# Substitutions in a minibinder against an E3 ubiquitin-protein ligase

Target, an E3 ubiquitin-protein ligase: METKSCCPVCSAVIGKLTGNQPEGKMKVSYNNKMTLCGYKHTEVIVIDYVFKDGTQGPQHPNPGKPYKGTCRTAYLPRNTDGEKVLSLLKQAFNQRLTFTIGTSATTGQSDKVVWNDIHHKTRTYGGPSMHGYPDPGYLKRVTEDLAAKGIK

Starting binder: SLENMSKKELRMMLMMLRMQLMKYKDDDNPFEMFQDVKKMLKGGASKEILRQMIIAARHMLKQKQ

The two are predicted to dock like this:
Amino acid sequence: METKSCCPVCSAVIGKLTGNQPEGKMKVSYNNKMTLCGYKHTEVIVIDYVFKDGTQGPQHPNPGKPYKGTCRTAYLPRNTDGEKVLSLLKQAFNQRLTFTIGTSATTGQSDKVVWNDIHHKTRTYGGPSMHGYPDPGYLKRVTEDLAAKGIK
Amino acid sequence: SLENMSKKELRMMLMMLRMQLMKYKDDDNPFEMFQDVKKMLKGGASKEILRQMIIAARHMLKQKQ
Repeated sequence: METKSCCPVCSAVIGKLTGNQPEGKMKVSYNNKMTLCGYKHTEVIVIDYVFKDGTQGPQHPNPGKPYKGTCRTAYLPRNTDGEKVLSLLKQAFNQRLTFTIGTSATTGQSDKVVWNDIHHKTRTYGGPSMHGYPDPGYLKRVTEDLAAKGIK
Repeated sequence: SLENMSKKELRMMLMMLRMQLMKYKDDDNPFEMFQDVKKMLKGGASKEILRQMIIAARHMLKQKQ
């Protein structure tokens, strides 16, 4: 998919928003043995994001310097709302908006593939404070956040 | 199956998975699960939460194959 032109002065996207996510893979599977807190009798959509190590480009904080890849797993309920959010997250990934190069809040490592500003649930339990479930408003909030990025 | 295990058995299984996850502690996903296991074993998590953590931990370890 071709990126729309950006303003050369402010780097604002004049059409479809794109990011600086490095090359990676988004794998989707379904799990009927997992349970999301707050969703009874609902299968779980499992999203595995995989990024290999690589070299930072001009769009990254330290061009030419190596970066460390990552593997991240995220969860959605396998229902109508969850499948819709999945389709939007696929678009966000294809637009290179889901990850960036930065410093991991988890490990403190710099020059690493990290979450950008699209909120994922990385736990099936623990509620909002653990980035997990239950969180009854999450699917609506992430849909609105994606819409603000032009992903509908 | 995990449904038939006692809380003690689930906790022991989770401790074993935690030890395996330590091999990958420099990776964000396994590192977060490793910390979760430590926290949940200390906090007395329910059997259902323990089962879900075991399933998630197994998934994460499988991704390393």

All structures, and all judgments of whether binding rose, fell or held, were computed rather than measured.

## N29Q+I49E

N29Q+I49E seemed to enhance predicted affinity, and the variant became the parent, the design on which further substitutions were made. In binder helix 2, Asn29 had rested against target Cys71 and Arg72 and hydrogen-bonded to Thr73. Gln29, longer by a methylene, lay against Arg72 and Thr73 and bonded to the target backbone at Thr73 and Thr122.

In helix 3, Glu49 gave up the contact Ile49 had made with target Tyr125. Glutamine's reach is thus the likelier source of the gain, although neither substitution was tested alone.

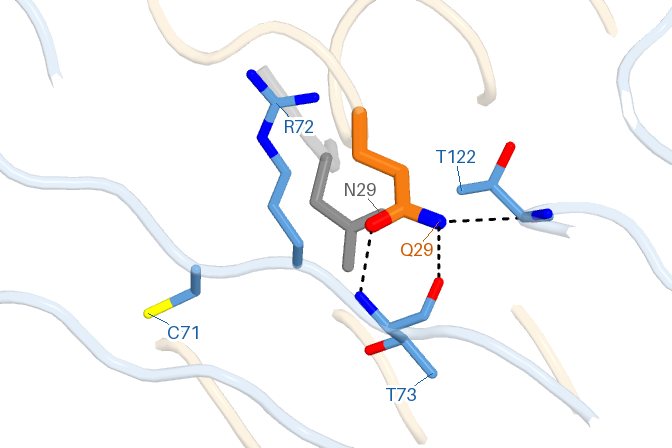
N29Q with target Cys71, Arg72, Thr73 and Thr122 (old side chain gray, new one orange, target residues blue). Only one of the repeated predictions is pictured each time, with dashes for its possible hydrogen bonds; the text counts only contacts that most of the models share.

## Q29K+D36E

The Q29K+D36E form was predicted to perform far worse than the parent and was dropped. It could not be placed reliably on the target. In the parent, Asp36 of helix 2 formed a salt bridge with target Arg123 and a hydrogen bond with Tyr125. Glutamate keeps that charge but moves it outward, while lysine cannot accept hydrogen bonds as the Gln29 amide can. Either mismatch may have mattered.

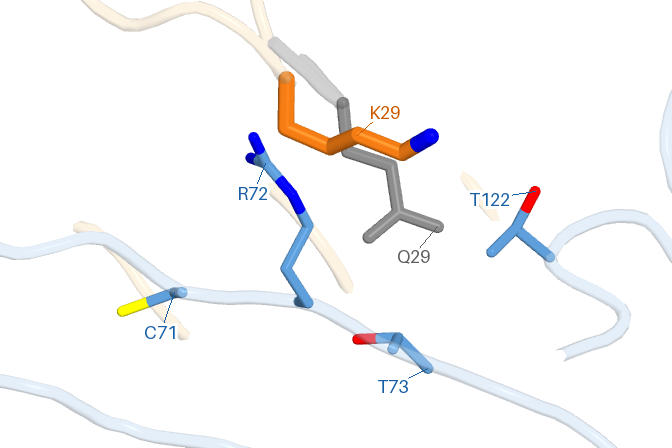
Q29K beside target Cys71, Arg72, Thr73 and Thr122.

## D27T+Q29M

Computed affinity following D27T+Q29M decreased sharply relative to the parent. Binder loop residue Asp27 had only grazed target Lys112, and Thr27 found no lasting partner. Met29 still lay against target Arg72 and Thr73, but the backbone hydrogen bonds were gone, as was the salt bridge from binder Asp28 to Arg72. Filling this space without a polar tip was apparently not enough.

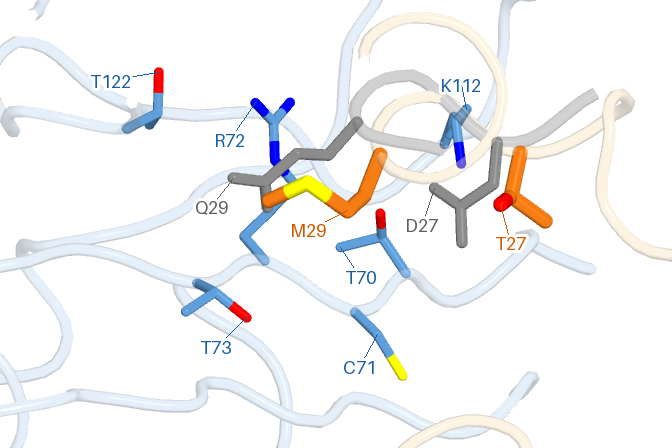
Q29M and D27T near target Arg72, Thr73, Lys112 and Thr122.

## Q52A+A56Q

With Q52A+A56Q in the binder, the complex was expected to be more stable, and this variant became the parent. In helix 3, Ala52 surrendered the hydrogen bonds Gln52 had made to the backbone of target Lys33 and Thr35. One turn along, where Ala56 had scarcely reached the target, Gln56 bonded to Tyr75, Thr124 and the backbone of Thr122 and Thr124.

The binder also shifted, bringing its Met33 against target Tyr125 and its Glu32 into a salt bridge with target Arg72. Trimming one side chain may have let the other settle among new polar partners.

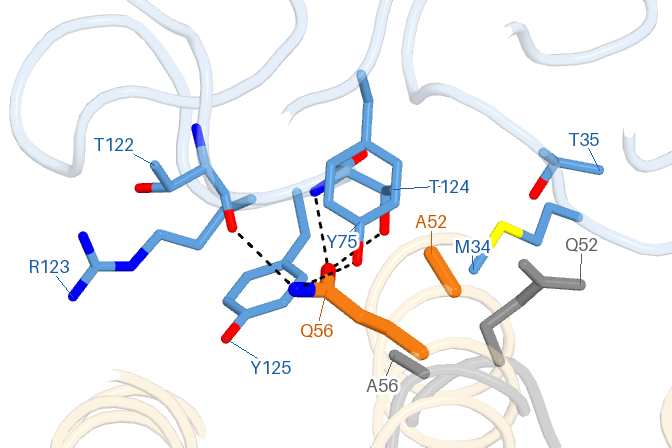
A56Q and Q52A among target Met34, Thr35, Tyr75, Thr122 and Thr124.

## Q63K+K64A

Judged against the parent, the Q63K+K64A variant's modelled hold was firmer, and both substitutions were carried forward. Near the end of helix 3, Gln63 had hydrogen-bonded to target Asp48. Lys63 made a salt bridge there and added a hydrogen bond to target Thr73. Binder position 64 had no steady contact before or after, so the new charge pair is the more plausible explanation.

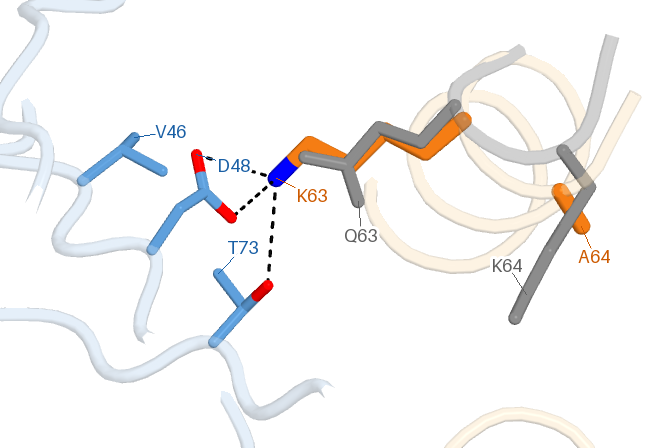
Q63K and K64A with target Val46, Asp48 and Thr73.

## Q20M+P30I

Q20M+P30I seemed to leave predicted affinity intact, and the parent was retained. Neither position 20 in helix 1 nor position 30 in helix 2 engaged the target, with either the old or the new residue. The added hydrophobic surface presumably had nothing on the target to cover.

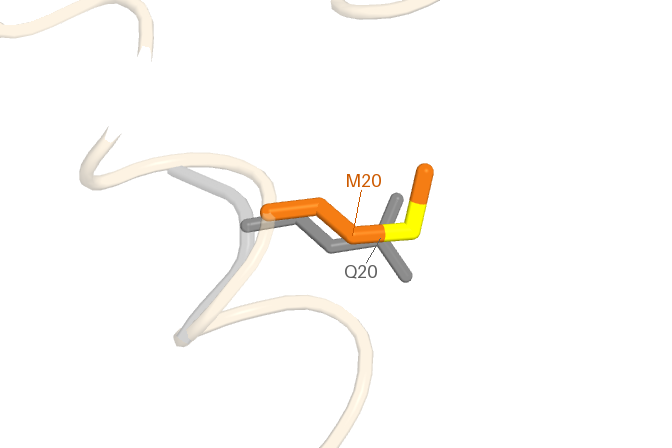
Q20M, with no target residue near enough to draw.

## D28E+I55G

The D28E+I55G form performed on a par with the parent in the prediction and was not kept. In helix 2, Glu28 preserved the hydrogen bond to target Thr70 and the salt bridge with Lys112, suggesting that either acid could serve. In helix 3, Gly55 lost most of the packing Ile55 had made against target Met34. Closer contact of binder Ala52 and Gln56 with target Thr124 may have compensated.

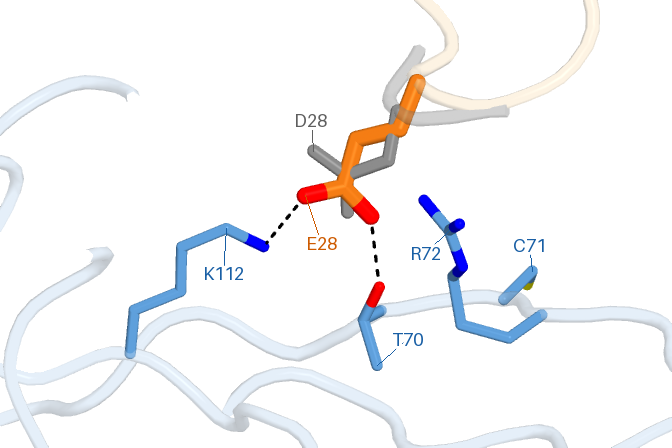
D28E beside target Thr70, Cys71, Arg72 and Lys112.

## D36M+M60V

With the parent as reference, predicted affinity fell steeply after D36M+M60V. Met36 touched target Arg123 and Met130 but could not reproduce the aspartate's salt bridge to Arg123 or hydrogen bond to Tyr125. The binder shifted, and its Gln29 lost the bond to target Thr122. Met60 in helix 3 had only brushed target Tyr75, and Val60 made no steady contact, so the missing carboxylate is the stronger suspect.

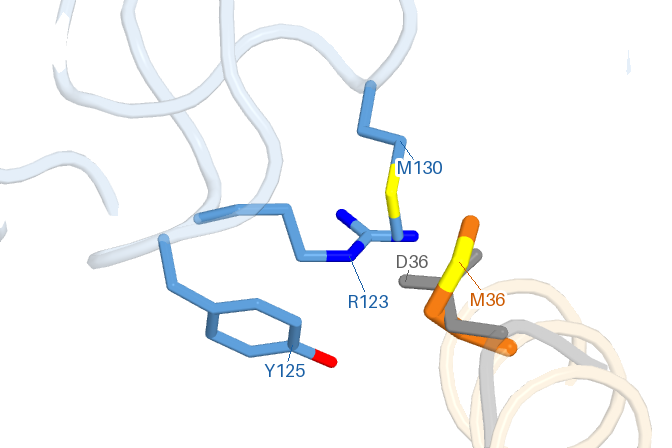
D36M with target Arg123, Tyr125 and Met130.

## P30I+M40F

Once the binder acquired P30I+M40F, the modelled complex was about as stable as before, and the parent stayed. Ile30 again made no lasting contact. In helix 2, Phe40 covered target Tyr125 and Met130 as Met40 had, though it no longer met Gly126. This patch appeared to accept a flexible or an aromatic hydrophobic group about equally.

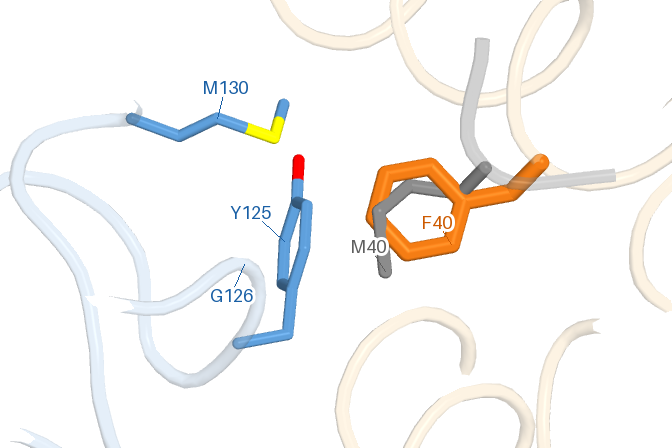
M40F against target Tyr125, Gly126 and Met130.

## D28E+H59Y

The D28E+H59Y variant's predicted grip was neither firmer nor looser than the parent's. Glu28 again held target Thr70 and Lys112. In helix 3, Tyr59 kept the histidine's contact with target Met34, reached Val46 and hydrogen-bonded to Asp48. The contacts do not explain why these additions brought no gain, and the pair was set aside.

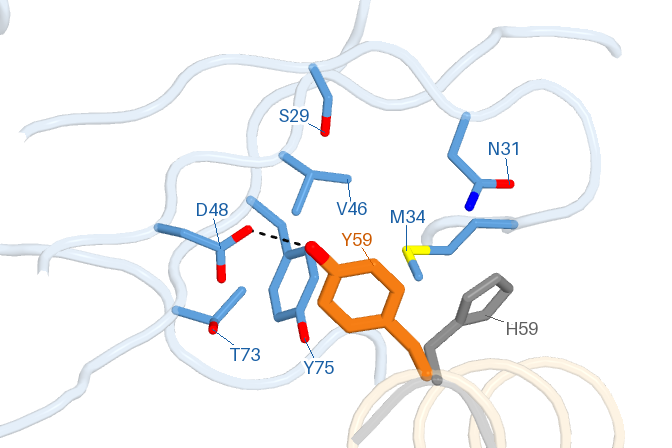
H59Y among target residues including Met34, Val46 and Asp48.

## D28E+G43E

D28E+G43E appeared to preserve computed affinity, leaving the parent in place. The longer acid at binder position 28 once more bonded to target Thr70 and paired with Lys112. Position 43 in helix 2 had no stable contact as glycine or glutamate, so the added charge probably mattered little to the target.

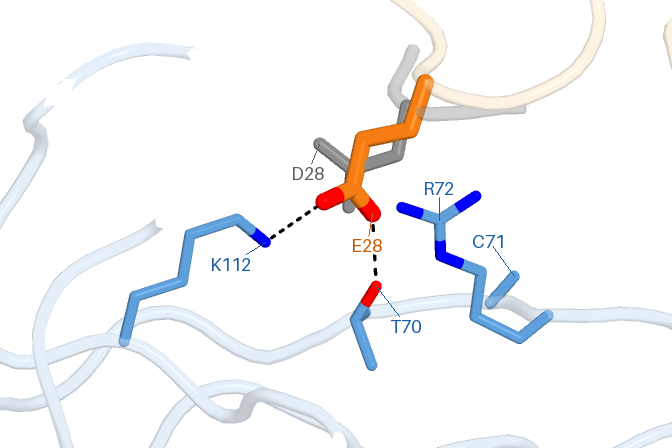
D28E near target Thr70, Cys71, Arg72 and Lys112.

## M40F+I55G

Against the target, the M40F+I55G form was computed to do about as well as the parent, and it was not adopted. Phe40 again lay on target Tyr125 and Met130, while Gly55 hardly reached Met34. Each substitution had now been tolerated with different partners, which suggests that neither position required its original side chain.

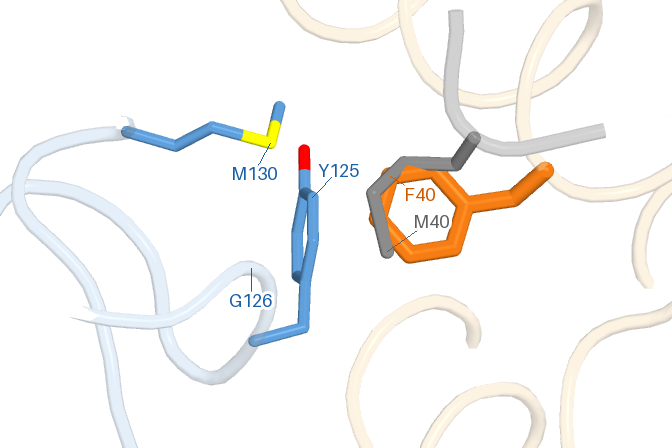
M40F beside target Tyr125, Gly126 and Met130.

## Q29T+D36V

Following Q29T+D36V, expected affinity dropped far below the parent's. No dependable binding geometry emerged, so only the old contacts can guide an explanation. Threonine is probably too short to span the backbone of target Thr73 and Thr122, and valine has no charge to offer Arg123. Both are also beta-branched, which may have destabilized helix 2.

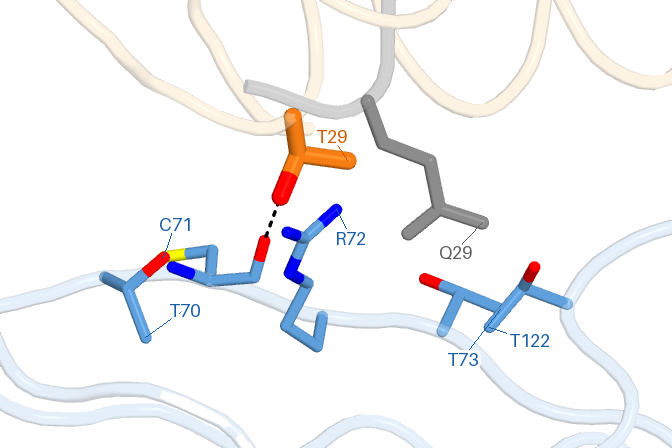
Q29T with target Thr70, Cys71, Arg72, Thr73 and Thr122.

## Q29N+A52H

A binder carrying Q29N+A52H was predicted to form a less stable complex than the parent. Asn29 hydrogen-bonded to target Arg72 and Thr73 but lacked the glutamine's bonds to the backbone. His52 bonded to target Thr35 and leaned on Leu36 and Cys37, in place of the bond from the Ala52 backbone to target Thr124. Binder Glu48 also lost target Cys37 and Gly38. Either substitution could have contributed.

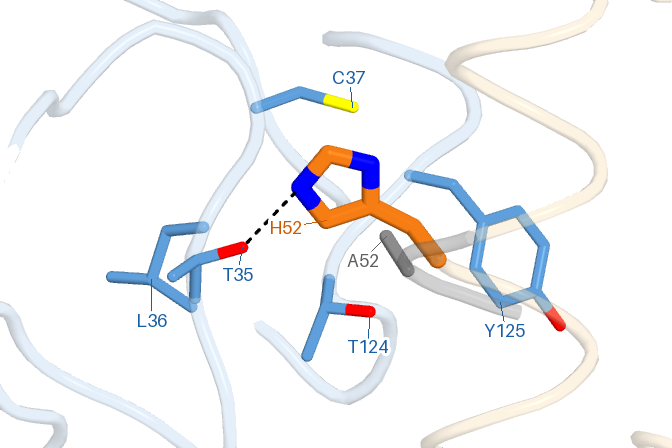
A52H among target Thr35, Leu36, Cys37, Thr124 and Tyr125.

## E49F+K63V

Compared with the parent, the E49F+K63V variant had a much looser modelled hold. Phe49 settled against target Tyr125, which Glu49 had only skimmed. Val63 touched target Cys71 but forfeited the lysine's salt bridge with Asp48 and hydrogen bond to Thr73. Losing those bonds may explain the decline, though phenylalanine could also have disturbed its neighbors, since binder Met33 came away from target Tyr125.

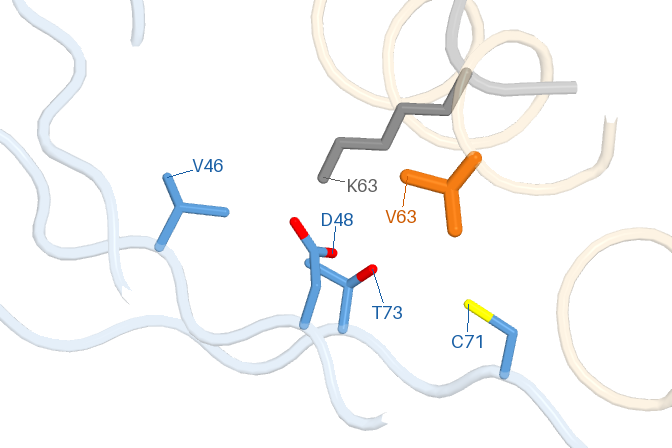
K63V near target Val46, Asp48, Cys71 and Thr73.

## E32Q+A52Q

E32Q+A52Q seemed to diminish predicted affinity greatly. In helix 2, neutral Gln32 traded the salt bridge with target Arg72 for a hydrogen bond to Thr106. Gln52 regained its earlier bonds to the backbone of target Lys33 and Thr35. The binder moved, and its Met33 and Asp36 no longer rested on target Tyr125. The lost charge, the restored bulk or both may have favored a poorer placement.

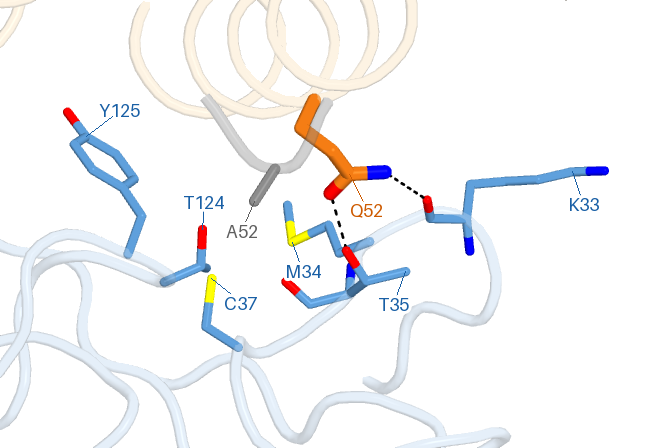
A52Q with target Lys33, Met34, Thr35, Cys37, Thr124 and Tyr125.

## Q29N+V37A

In the prediction, the Q29N+V37A form fared far worse than the parent. Asn29 bonded to target Arg72 and the Cys71 backbone instead of linking Thr73 and Thr122. Position 37 in helix 2 made no steady target contact with either residue. The shorter amide was a likely cost, and alanine may also have weakened the binder's own packing, which interface contacts would not reveal.

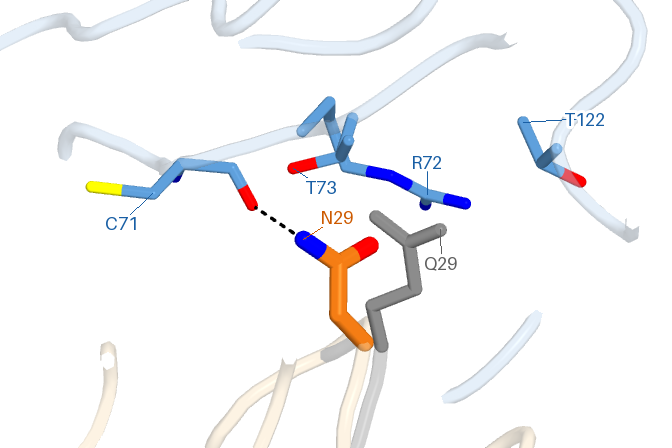
Q29N beside target Cys71, Arg72, Thr73 and Thr122.

## Q29N+E32L

Modelled affinity after Q29N+E32L was far lower than the parent's. Neither Asn29 nor Leu32 kept a steady contact, so the bonds to the backbone of target Thr73 and Thr122 vanished along with the Glu32 salt bridge to target Arg72. Binder Asp28 paired with that arginine instead, apparently too little to replace neighboring polar anchors.

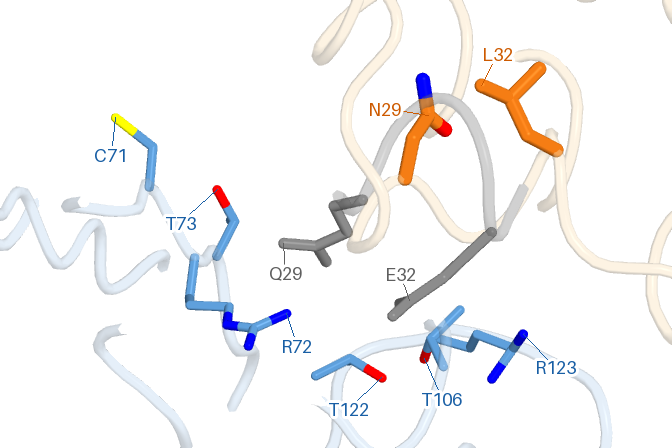
Q29N and E32L near target Arg72, Thr73, Thr106 and Thr122.

## E48V+M60F

With E48V+M60F, the complex was expected to be less stable, and the parent was kept. In helix 3, Glu48 had lain against target Cys37 and hydrogen-bonded to the Gly38 backbone, whereas the short, nonpolar Val48 only grazed Cys37. Phe60 remained marginal, like Met60, brushing target Thr73 and Tyr75. The lost hold on the target loop is the more evident explanation.

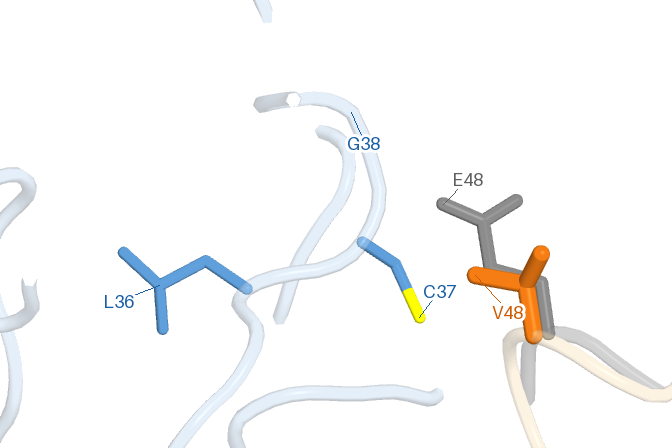
E48V beside target Leu36, Cys37 and Gly38.

## N29Q+I49E+Q52A+A56Q+Q63K+K64A

The best design overall combined N29Q+I49E, Q52A+A56Q and Q63K+K64A. It was predicted to bind far better than the starting binder, with a confidently modelled interface.

Final binder: SLENMSKKELRMMLMMLRMQLMKYKDDDQPFEMFQDVKKMLKGGASKEELRAMIIQARHMLKKAQ

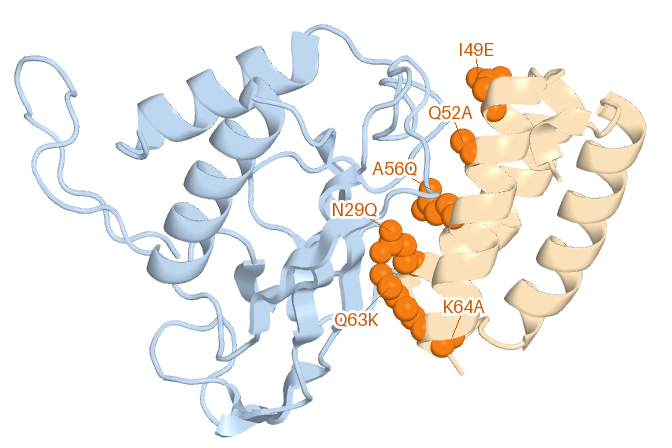
The final complex, with the target pale blue, the binder pale orange and side chains that differ from the start as orange spheres.

## What this target wants from a binder

The predictions favored polar side chains of suitable reach on binder helices 2 and 3, although paired substitutions leave each residue's share an inference. Glutamine at 29 linked the backbone of target Thr73 and Thr122, and glutamine at 56, accompanied by a small residue at 52, engaged target Tyr75, Thr122 and Thr124. Complementary charges surrounded them: binder Asp36 with target Arg123, Glu32 with Arg72, Lys63 with Asp48, and either acid at 28 with Lys112. Binder Glu48 held the target loop at Cys37 and Gly38.

Binder Met33, Met40 and Met53 supplied hydrophobic cover for target Tyr125. Phenylalanine at 40, glycine at 55 and tyrosine at 59 were tolerated without benefit, as were the substitutions at 20, 30 and 43, which made no steady contact.

The predictions disfavored every variant that replaced Gln29, enlarged Ala52, or removed the charge at binder position 32, 36, 48 or 63. In particular, they argued against trading these polar anchors for hydrophobic contact, even where the new side chain still touched the target.